The target was the [NiFe] hydrogenase assembly HybE family chaperone from Sphaerotilus, or possibly one domain of it.

Target sequence: MADRLEVLEATFRRIATTRMRGVPVLHAGLSVQAVGFVREPVAVGSKSASVALPMLMGVLVTPWFMNVLRLPVTPVADAAAAGLLPVGATAVRRYGAHPLDFLGAHEPSIGAFEQASLFSPMFGFADQPAAVATAREVLRLLRQPTTAEACA

Starting nanobody, numbered sequentially along the chain: QVQLQESGGGLVQAGGSLRLTCALSERLSDAYQLGWFRQPPGKEREFVASLVRSIGLTHYTDSVKGRFTISRDNAENTLYLQMNSLKTEDTAVYYCAATINRRRDLDSVYTYWGQGTQVTVSS

Co-folded model of the target and the binder:
């Protein structure tokens, strides 16, 4: 887990200094940080239940976006083999009462993953602690049991 | 072609209220973040409020918390900014903004901006 998140952060720091270099939307007061990544529960009764891979979910904060990310604990090059969305494909995945629109993505150092966009640009955040506090609030909302789950 | 169109600006006395409206084109119905920015006279454009479509989370700059409310009407594809208890420092051109992913990669985010509507708060 820690090595996986370090690679995730390093990848996006490199993107910030290469693909995003000089782009006006970069927030100078923010940095790349993986927030609150934990293992997801394995889905029951899905097509992937018999071959489900361990998944991590959390929020990635960057100088130009804040997104929910889902990624296999172990890198996977082929999204279909992991039951993940192909690059560019979309699907709704529900977290508590919240439907999130996930987009399939890939980076060579990360492999296949999925992301759901929350914020861009990031200029509403005064500093890194403010962005991280919002990321933690997002995760609290997404991990909140529904009324039906709470009563069970 | 116009992607976002603001309206509802005008002259208002301090302590008064205005409601700004932003009509979004159909191409922007899938925007994941909607927002309001403002440009005060002689200053750079600054963040006012945002709304995350997927979870309904709102965020406000400190100077407007408790006075301004961002909301949307999905059926009309319209974003609102309700501005109450207006102060002279709220005088600015107000812009609505909508952010989409233009491509399938992580660095293809694009924000569309409206033309702006003038809000003037007199003492």
């Amino acid at each position: 887990m820690a090595d996986r998140l370090e690679v995730l952060e390093a990848t996006f720091r490199r993107i910030a200094t290469t693909r995003m270099r000089g782009v006006p939307v970069l927030h100078a007061g923010l940095s790349v940080q993986a927030v609150g990544f934990v293992r997801e529960p394995v889905a029951v009764g899905s097509k992937s239940a018999s071959v489900a891979l361990p998944m991590l979910m959390g929020v990635l904060v960057t100088p130009w976006f804040m997104n929910v990310l889902r990624l296999p604990v172990t890198p996977v090059a082929d999204a279909a083999a992991a039951g993940l969305l192909p690059v560019g494909a979309t699907a709704v995945r529900r977290y508590g009462a919240h439907p999130l629109d996930f987009l399939g993505a890939h980076e060579p150092s990360i492999g296949a993953f999925e992301q759901a966009s929350l914020f861009s640009p990031m200029f509403g955040f005064a500093d890194q602690p403010a962005a991280v506090a919002t990321a933690r609030e997002v995760l609290r909302l997404l991990r909140q049991p529904t009324t039906a789950e709470a009563c069970a | 072609q116009v992607q976002l169109q603001e309206s509802g600006g005008g002259l208002v006395q301090a302590g008064g209220s205005l409601r700004l409206t932003c009509a979004l084109s159909e191409r922007l119905s899938d925007a994941y973040q909607l927002g309001w920015f403002r440009q005060p006279p002689g200053k750079e454009r600054e963040f006012v409020a945002s709304l995350v479509r997927s979870i309904g989370l709102t965020h406000y700059t400190d100077s407007v918390k408790g006075r301004f409310t961002i909301s949307r009407d999905n059926a009309e594809n319209t974003l609102y900014l309700q501005m109450n208890s207006l102060k002279t420092e709220d005088t600015a051109v107000y812009y609505c903004a909508a952010t989409i992913n233009r491509r399938r990669d992580l660095d293809s985010v694009y924000t569309y901006w409206g033309q702006g509507t003038q809000v003037t708060v007199s003492s």

All structures and changes in binding described here were computational predictions, and none was checked by measurement.

In the first round, the S50V+L57R variant showed much weaker predicted binding than the parent sequence, meaning the best design so far. Both positions lay in CDR2, where Leu57 had packed against the target's Phe119 and Ser50 had just grazed it. The variant could not be placed reliably on the target. A charged arginine may have been a poor neighbor for that ring, but the two swaps were not separated.

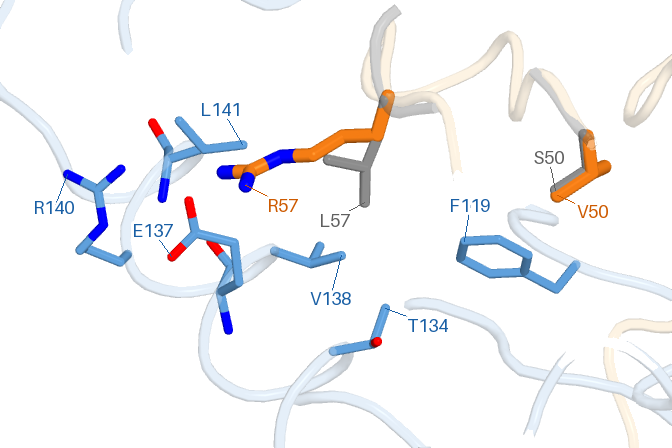
S50V+L57R is overlaid on the parent's pose near target Phe119, Glu137 and Val138, with old side chains gray, new ones orange and target residues blue. These views use one predicted model apiece and draw its polar contacts as dashes; the discussion ignores those that don't recur across predictions.

Binding was next modelled for S54D+L106Q, which hurt it badly and left no dependable pose. Ser54 in CDR2 had lightly brushed the target's Pro99, Leu100, Ser117 and Leu118, while Leu106 in CDR3 had rested on its Phe12 and Gln115. Either a charge beside mostly nonpolar residues or the loss of leucine packing could have been responsible.

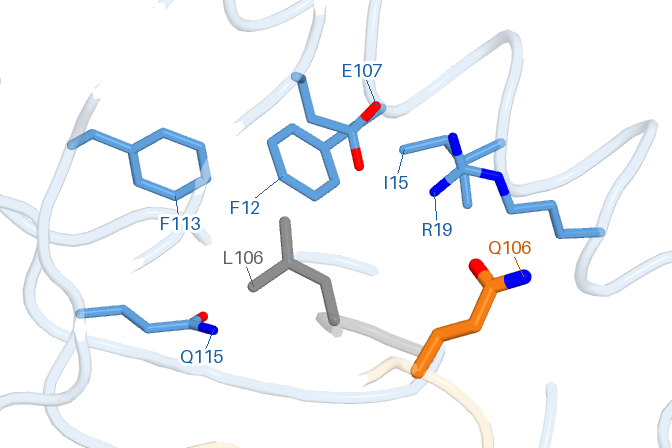
L106Q is overlaid on the parent's pose beside target Phe12, Ile15 and Gln115.

N101R+D107Y, both in CDR3, gave a better binder by prediction and became the parent sequence. Asn101 had hydrogen-bonded to the target's Ser117, whereas Arg101 lay against the target's Asp101, a complementary charge. Asp107 had hardly reached the target's Arg19 and Met20, but Tyr107 packed against Met20, Val23, Val25 and Trp64, a hydrophobic patch well suited to a ring.

The loop also shifted. The binder's Leu106 left Phe12 and Gln115 for Arg19 and Met20, and the backbone of its Ser108 bonded to the target's Ser120, which its Tyr32 no longer packed against. Neither swap could be credited alone.

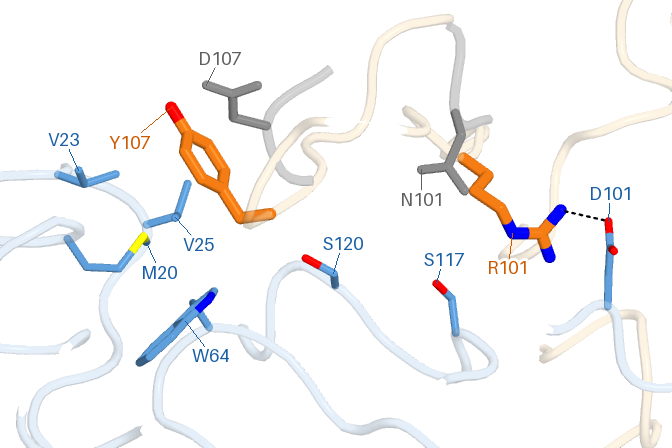
N101R+D107Y is shown with the two binders superposed, among target Met20, Val25, Trp64, Asp101 and Ser117.

Introduced into this new parent, L57K+Y107M was a major setback for predicted binding, and no convincing complex emerged. The binder's Leu57, beside target Phe119, again gave way to a positive charge, and a flexible methionine replaced the ring on the patch around target Trp64. Either change could have loosened hydrophobic packing.

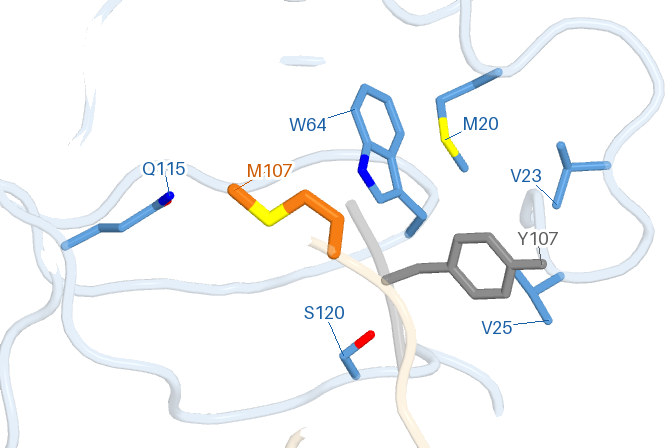
Y107M is overlaid on the parent's pose beside target Met20, Val23, Val25 and Trp64.

With R103P, computed affinity roughly matched that of the parent sequence, which was kept. Arg103 in CDR3 had made only glancing contact with the target's Gly88 and Leu103, and proline packed against Gly88. At this stage the position apparently needed neither a charge nor a long side chain.

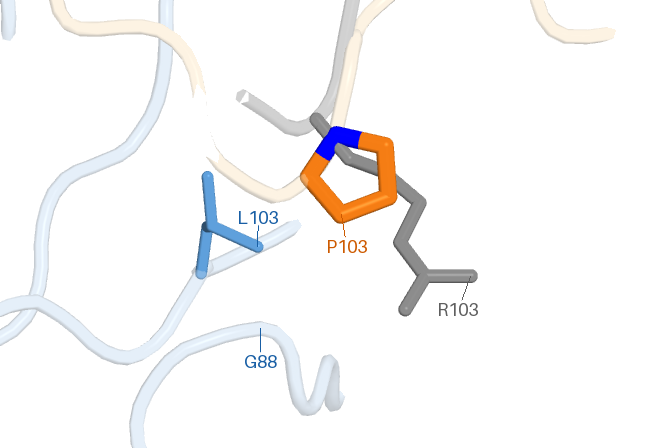
R103P is shown beside target Gly88 and Leu103.

One would expect the Y107L+S108W variant to bind far more weakly than the parent sequence. It had no trustworthy pose. Leucine kept position 107 hydrophobic but gave up the ring and hydroxyl, while tryptophan added great bulk where the binder's small Ser108 had sat against target Ser120 and bonded to it through the backbone. Crowding was as plausible a cause as lost aromatic packing.

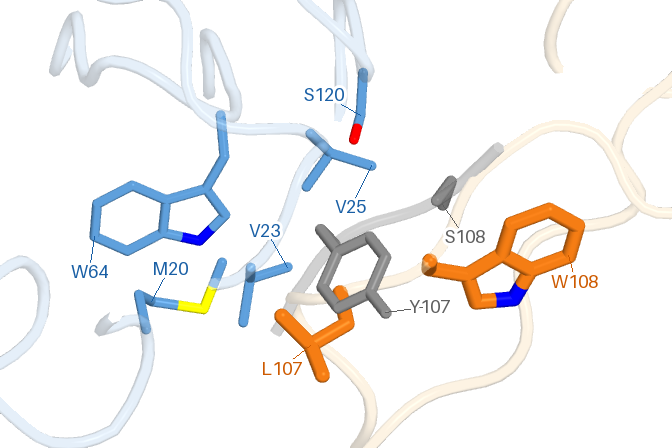
Y107L+S108W is shown near target Met20, Val25, Trp64 and Ser120.

The T111I variant showed greatly improved binding in the predictions and was carried forward. Thr111 in CDR3 had made no lasting contact, whereas isoleucine packed onto the target's Pro121. Trading a hydroxyl for a longer nonpolar branch probably suited the proline ring. The binder's Tyr32 and Thr99 also gained packing on target Ser120, and its framework Phe47 reached Phe123.

Meanwhile, the binder's Leu106 lost its contacts with Arg19, Met20 and Trp64. In this parent, Tyr107 lay against the target's Phe12, Ile15 and Glu107, hydrogen-bonding to Glu107 and, through its own backbone, to Trp64. The benefit may therefore have extended beyond the local packing.

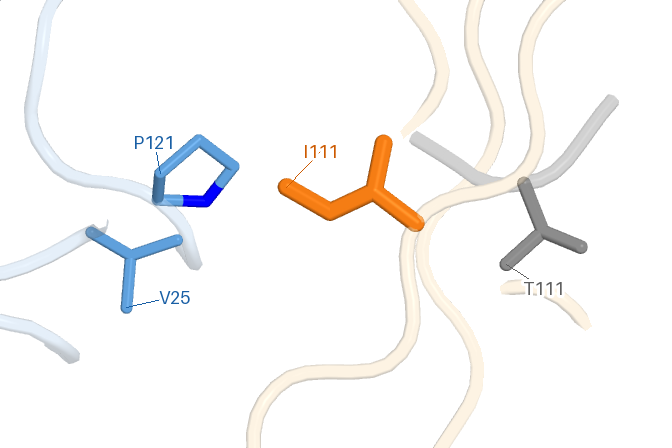
T111I is shown beside target Val25 and Pro121.

Binding was then evaluated for Y32A+Y107F, which was predicted to weaken it sharply. Tyr32 in CDR1 had covered the target from Ser117 through Ser120, and alanine only skimmed Ser117. Phe107, lacking the hydroxyl, kept just the packing on target Ile15. The binder's Arg101 also lost its salt bridge to target Asp101 and leaned on Ser117, and its Arg103 came off target Leu103. Both tyrosine sites had been eroded, so their shares of the loss were unclear.

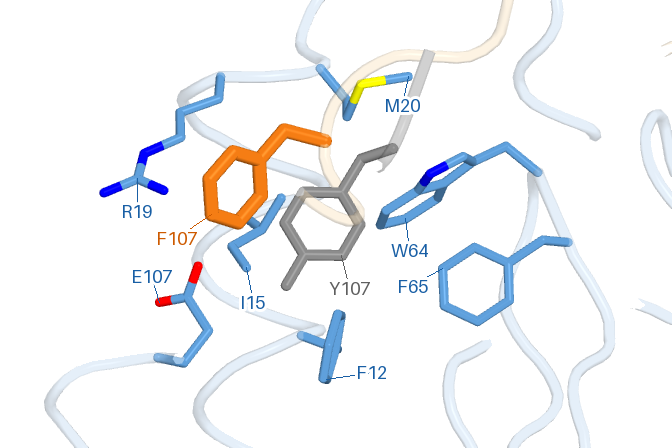
Y107F is shown among target Phe12, Ile15, Trp64 and Glu107.

T99K+Y107R was probably a much worse binder, as the modelling found no settled pose for it. Thr99 in CDR3 had packed on the target's Ser120 and hydrogen-bonded to its backbone, a close fit that a long lysine seemed unlikely to reproduce. Arginine at 107 might have paired with the target's Glu107, but it also brought a charge up to Phe12 and Ile15.

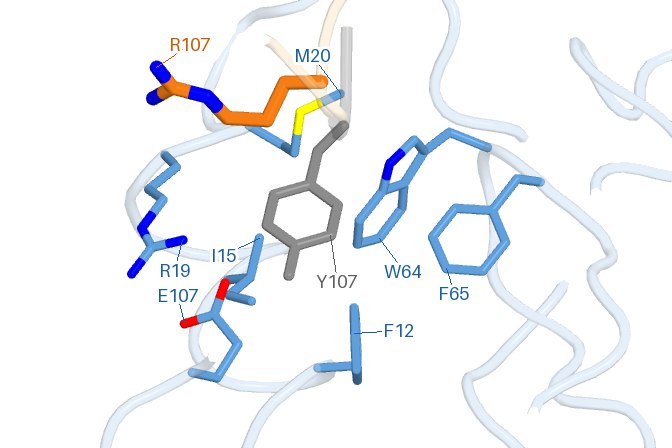
Y107R is shown near target Phe12, Ile15, Arg19 and Glu107.

Placed in CDR2, H59W was a large setback for modelled binding. Like the histidine, tryptophan hydrogen-bonded to the backbone of target Gly124 and packed against Gly124 and Phe125. The contacts thus did not explain the loss.

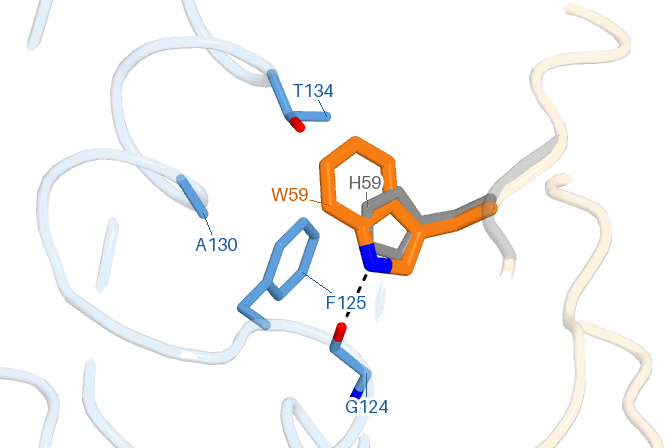
H59W is shown beside target Gly124 and Phe125.

For S50T, predicted affinity stayed about level with the parent sequence, and the swap was not kept. The extra methyl group turned a faint CDR2 contact with target Phe119 into real packing, while the binder's Arg103 lost its packing on the target's Gly88 and Leu103. The gain and the loss may have cancelled, or both may have been minor.

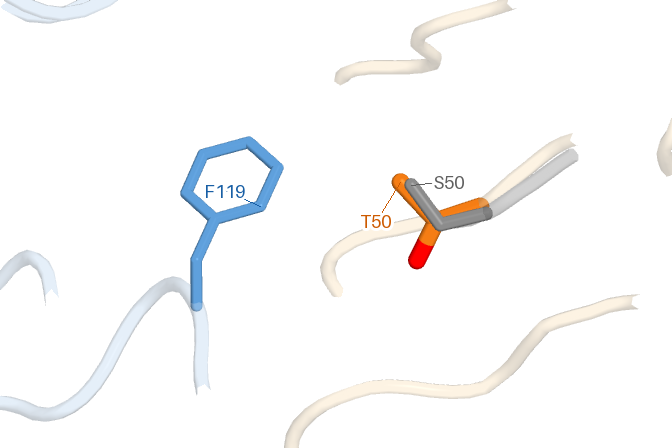
S50T is shown beside target Phe119.

The T99V variant would be expected to bind much more weakly than its parent. Valine, nearly the same shape as threonine, still packed on target Ser120 but could not hydrogen-bond to its backbone. Elsewhere the binder's Phe47 came off target Phe123, and its Tyr107 stopped packing on target Glu107. With so little change in shape, this was good evidence that the threonine hydroxyl mattered.

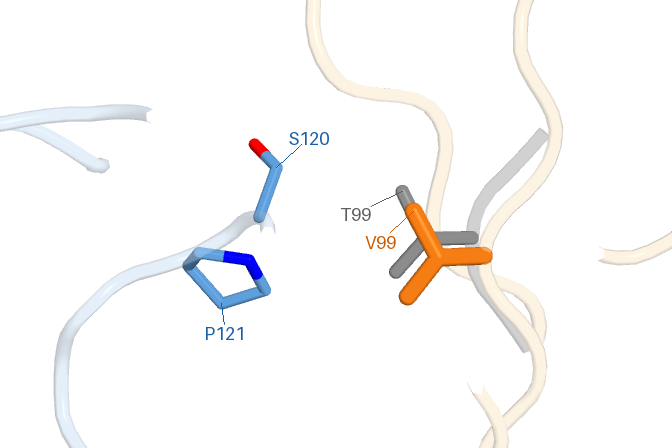
T99V is shown beside target Ser120 and Pro121.

The Q33I variant showed heavily reduced binding by prediction, with no credible placement on the target. Gln33 in CDR1 had packed against target Phe119 and hydrogen-bonded to the backbone of Ser120. Isoleucine offered a nonpolar surface but no polar group, which suggested that this site needed a partner for the target's main chain, though its branching may also have fitted badly.

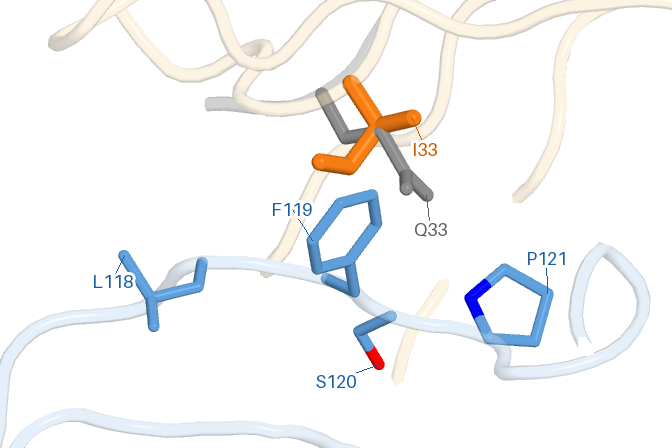
Q33I is shown beside target Leu118, Phe119 and Ser120.

Binding was also computed for Q33N+L106P, which helped it, and this variant became the parent sequence. The shorter Asn33 gave up the glutamine's contacts and hydrogen-bonded instead to the backbone of target Leu118, consistent with a need for a polar group there. In CDR3, Leu106 had by now been resting on the target's Leu103 and Ala105; proline kept the Leu103 contact and may have stiffened the loop. The binder's Phe47 lost target Phe123. The gain could not be assigned to either swap.

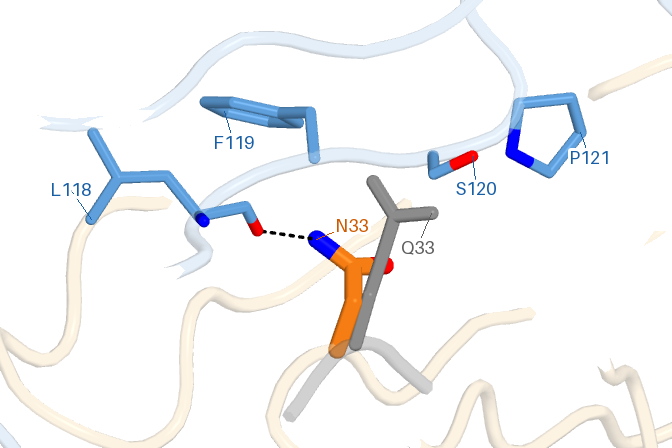
Q33N is shown beside target Leu118, Phe119 and Ser120.

V52P+T99K was predicted to be a far poorer binder and yielded no reliable complex. Val52 had packed against the target's Leu118 and Phe119, and proline could have distorted CDR2 there. Lysine again removed the Thr99 hydroxyl that bonded to target Ser120, a loss that had already looked costly with valine.

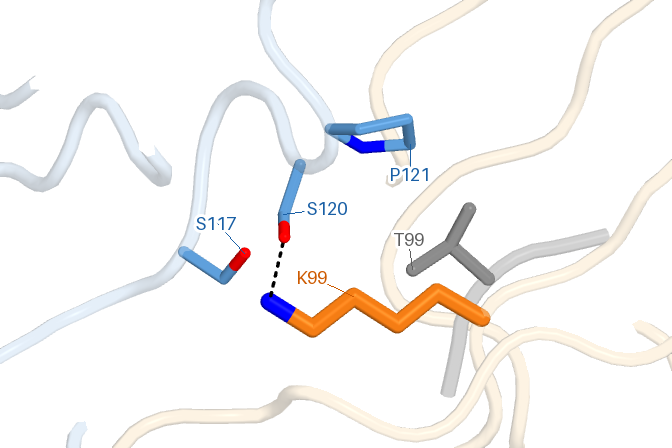
T99K is shown near target Ser117, Ser120 and Pro121.

Introduced together, Y32M+Y107R were a severe setback for predicted binding, again without a believable pose. Methionine replaced the ring that spanned target Ser117 to Ser120, and arginine replaced the one against Phe12, Ile15 and Glu107. Every variant that replaced either tyrosine had fared badly, although each had carried a second swap.

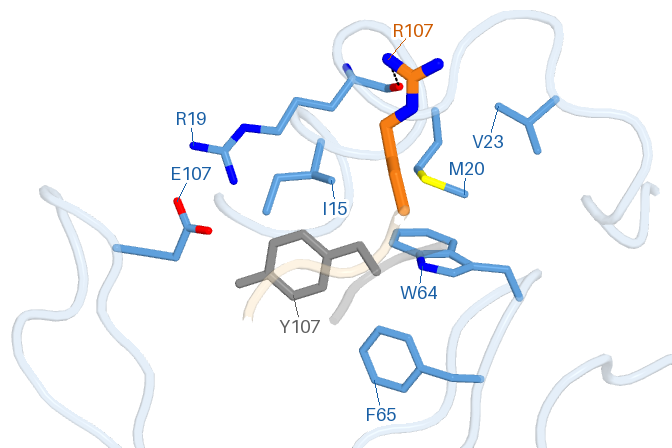
Y107R is shown near target Ile15, Trp64 and Glu107.

The best design overall carried Q33N+N101R+L106P+Y107 in place of the original residues, the last through D107Y, along with T111I. It had a confidently modelled interface and was predicted to bind far better than the starting nanobody.

Final sequence: QVQLQESGGGLVQAGGSLRLTCALSERLSDAYNLGWFRQPPGKEREFVASLVRSIGLTHYTDSVKGRFTISRDNAENTLYLQMNSLKTEDTAVYYCAATIRRRRDPYSVYIYWGQGTQVTVSS

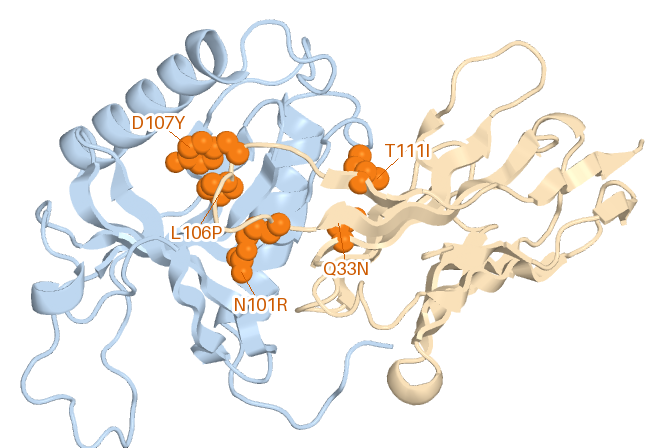
The whole final complex is shown with the target pale blue, the binder pale orange and the side chains that differ from the start as orange spheres.

The predictions favored a binder that gripped the target from Ser117 to Phe125 with both packing and main-chain hydrogen bonds. On the binder, the packing came from aromatic Tyr32 across Ser117 to Ser120, nonpolar Val52 on Leu118 and Phe119, Ile111 on Pro121 and Phe47 on Gly124. The bonds came from compact polar side chains, with Asn33 reaching Leu118, Thr99 reaching Ser120 and His59 reaching Gly124. Single swaps gave the firmest support to a hydrophobic residue at 111, a hydroxyl at 99, an amide over isoleucine at 33 and histidine over tryptophan at 59.

Around that core, the favored design placed Tyr107 where its ring met the target's Phe12 and Ile15 and it could bond to Glu107, with Arg101 in a salt bridge to the target's Asp101 and Pro106 on the target's Leu103. The binder's Ile55, on target His98 and Val138, and its Val109, on Val25 and Ser120, were never varied. Binder positions 50 and 103 each tolerated a swap, although Arg103 ended up hydrogen-bonded to target Thr90.

The predictions argued most clearly against making binder positions 33 or 99 nonpolar or enlarging 59. Less certainly, because the evidence came from paired swaps, they also disfavored replacing Tyr32 or Tyr107, putting a positive charge at 57 and adding bulk at 108.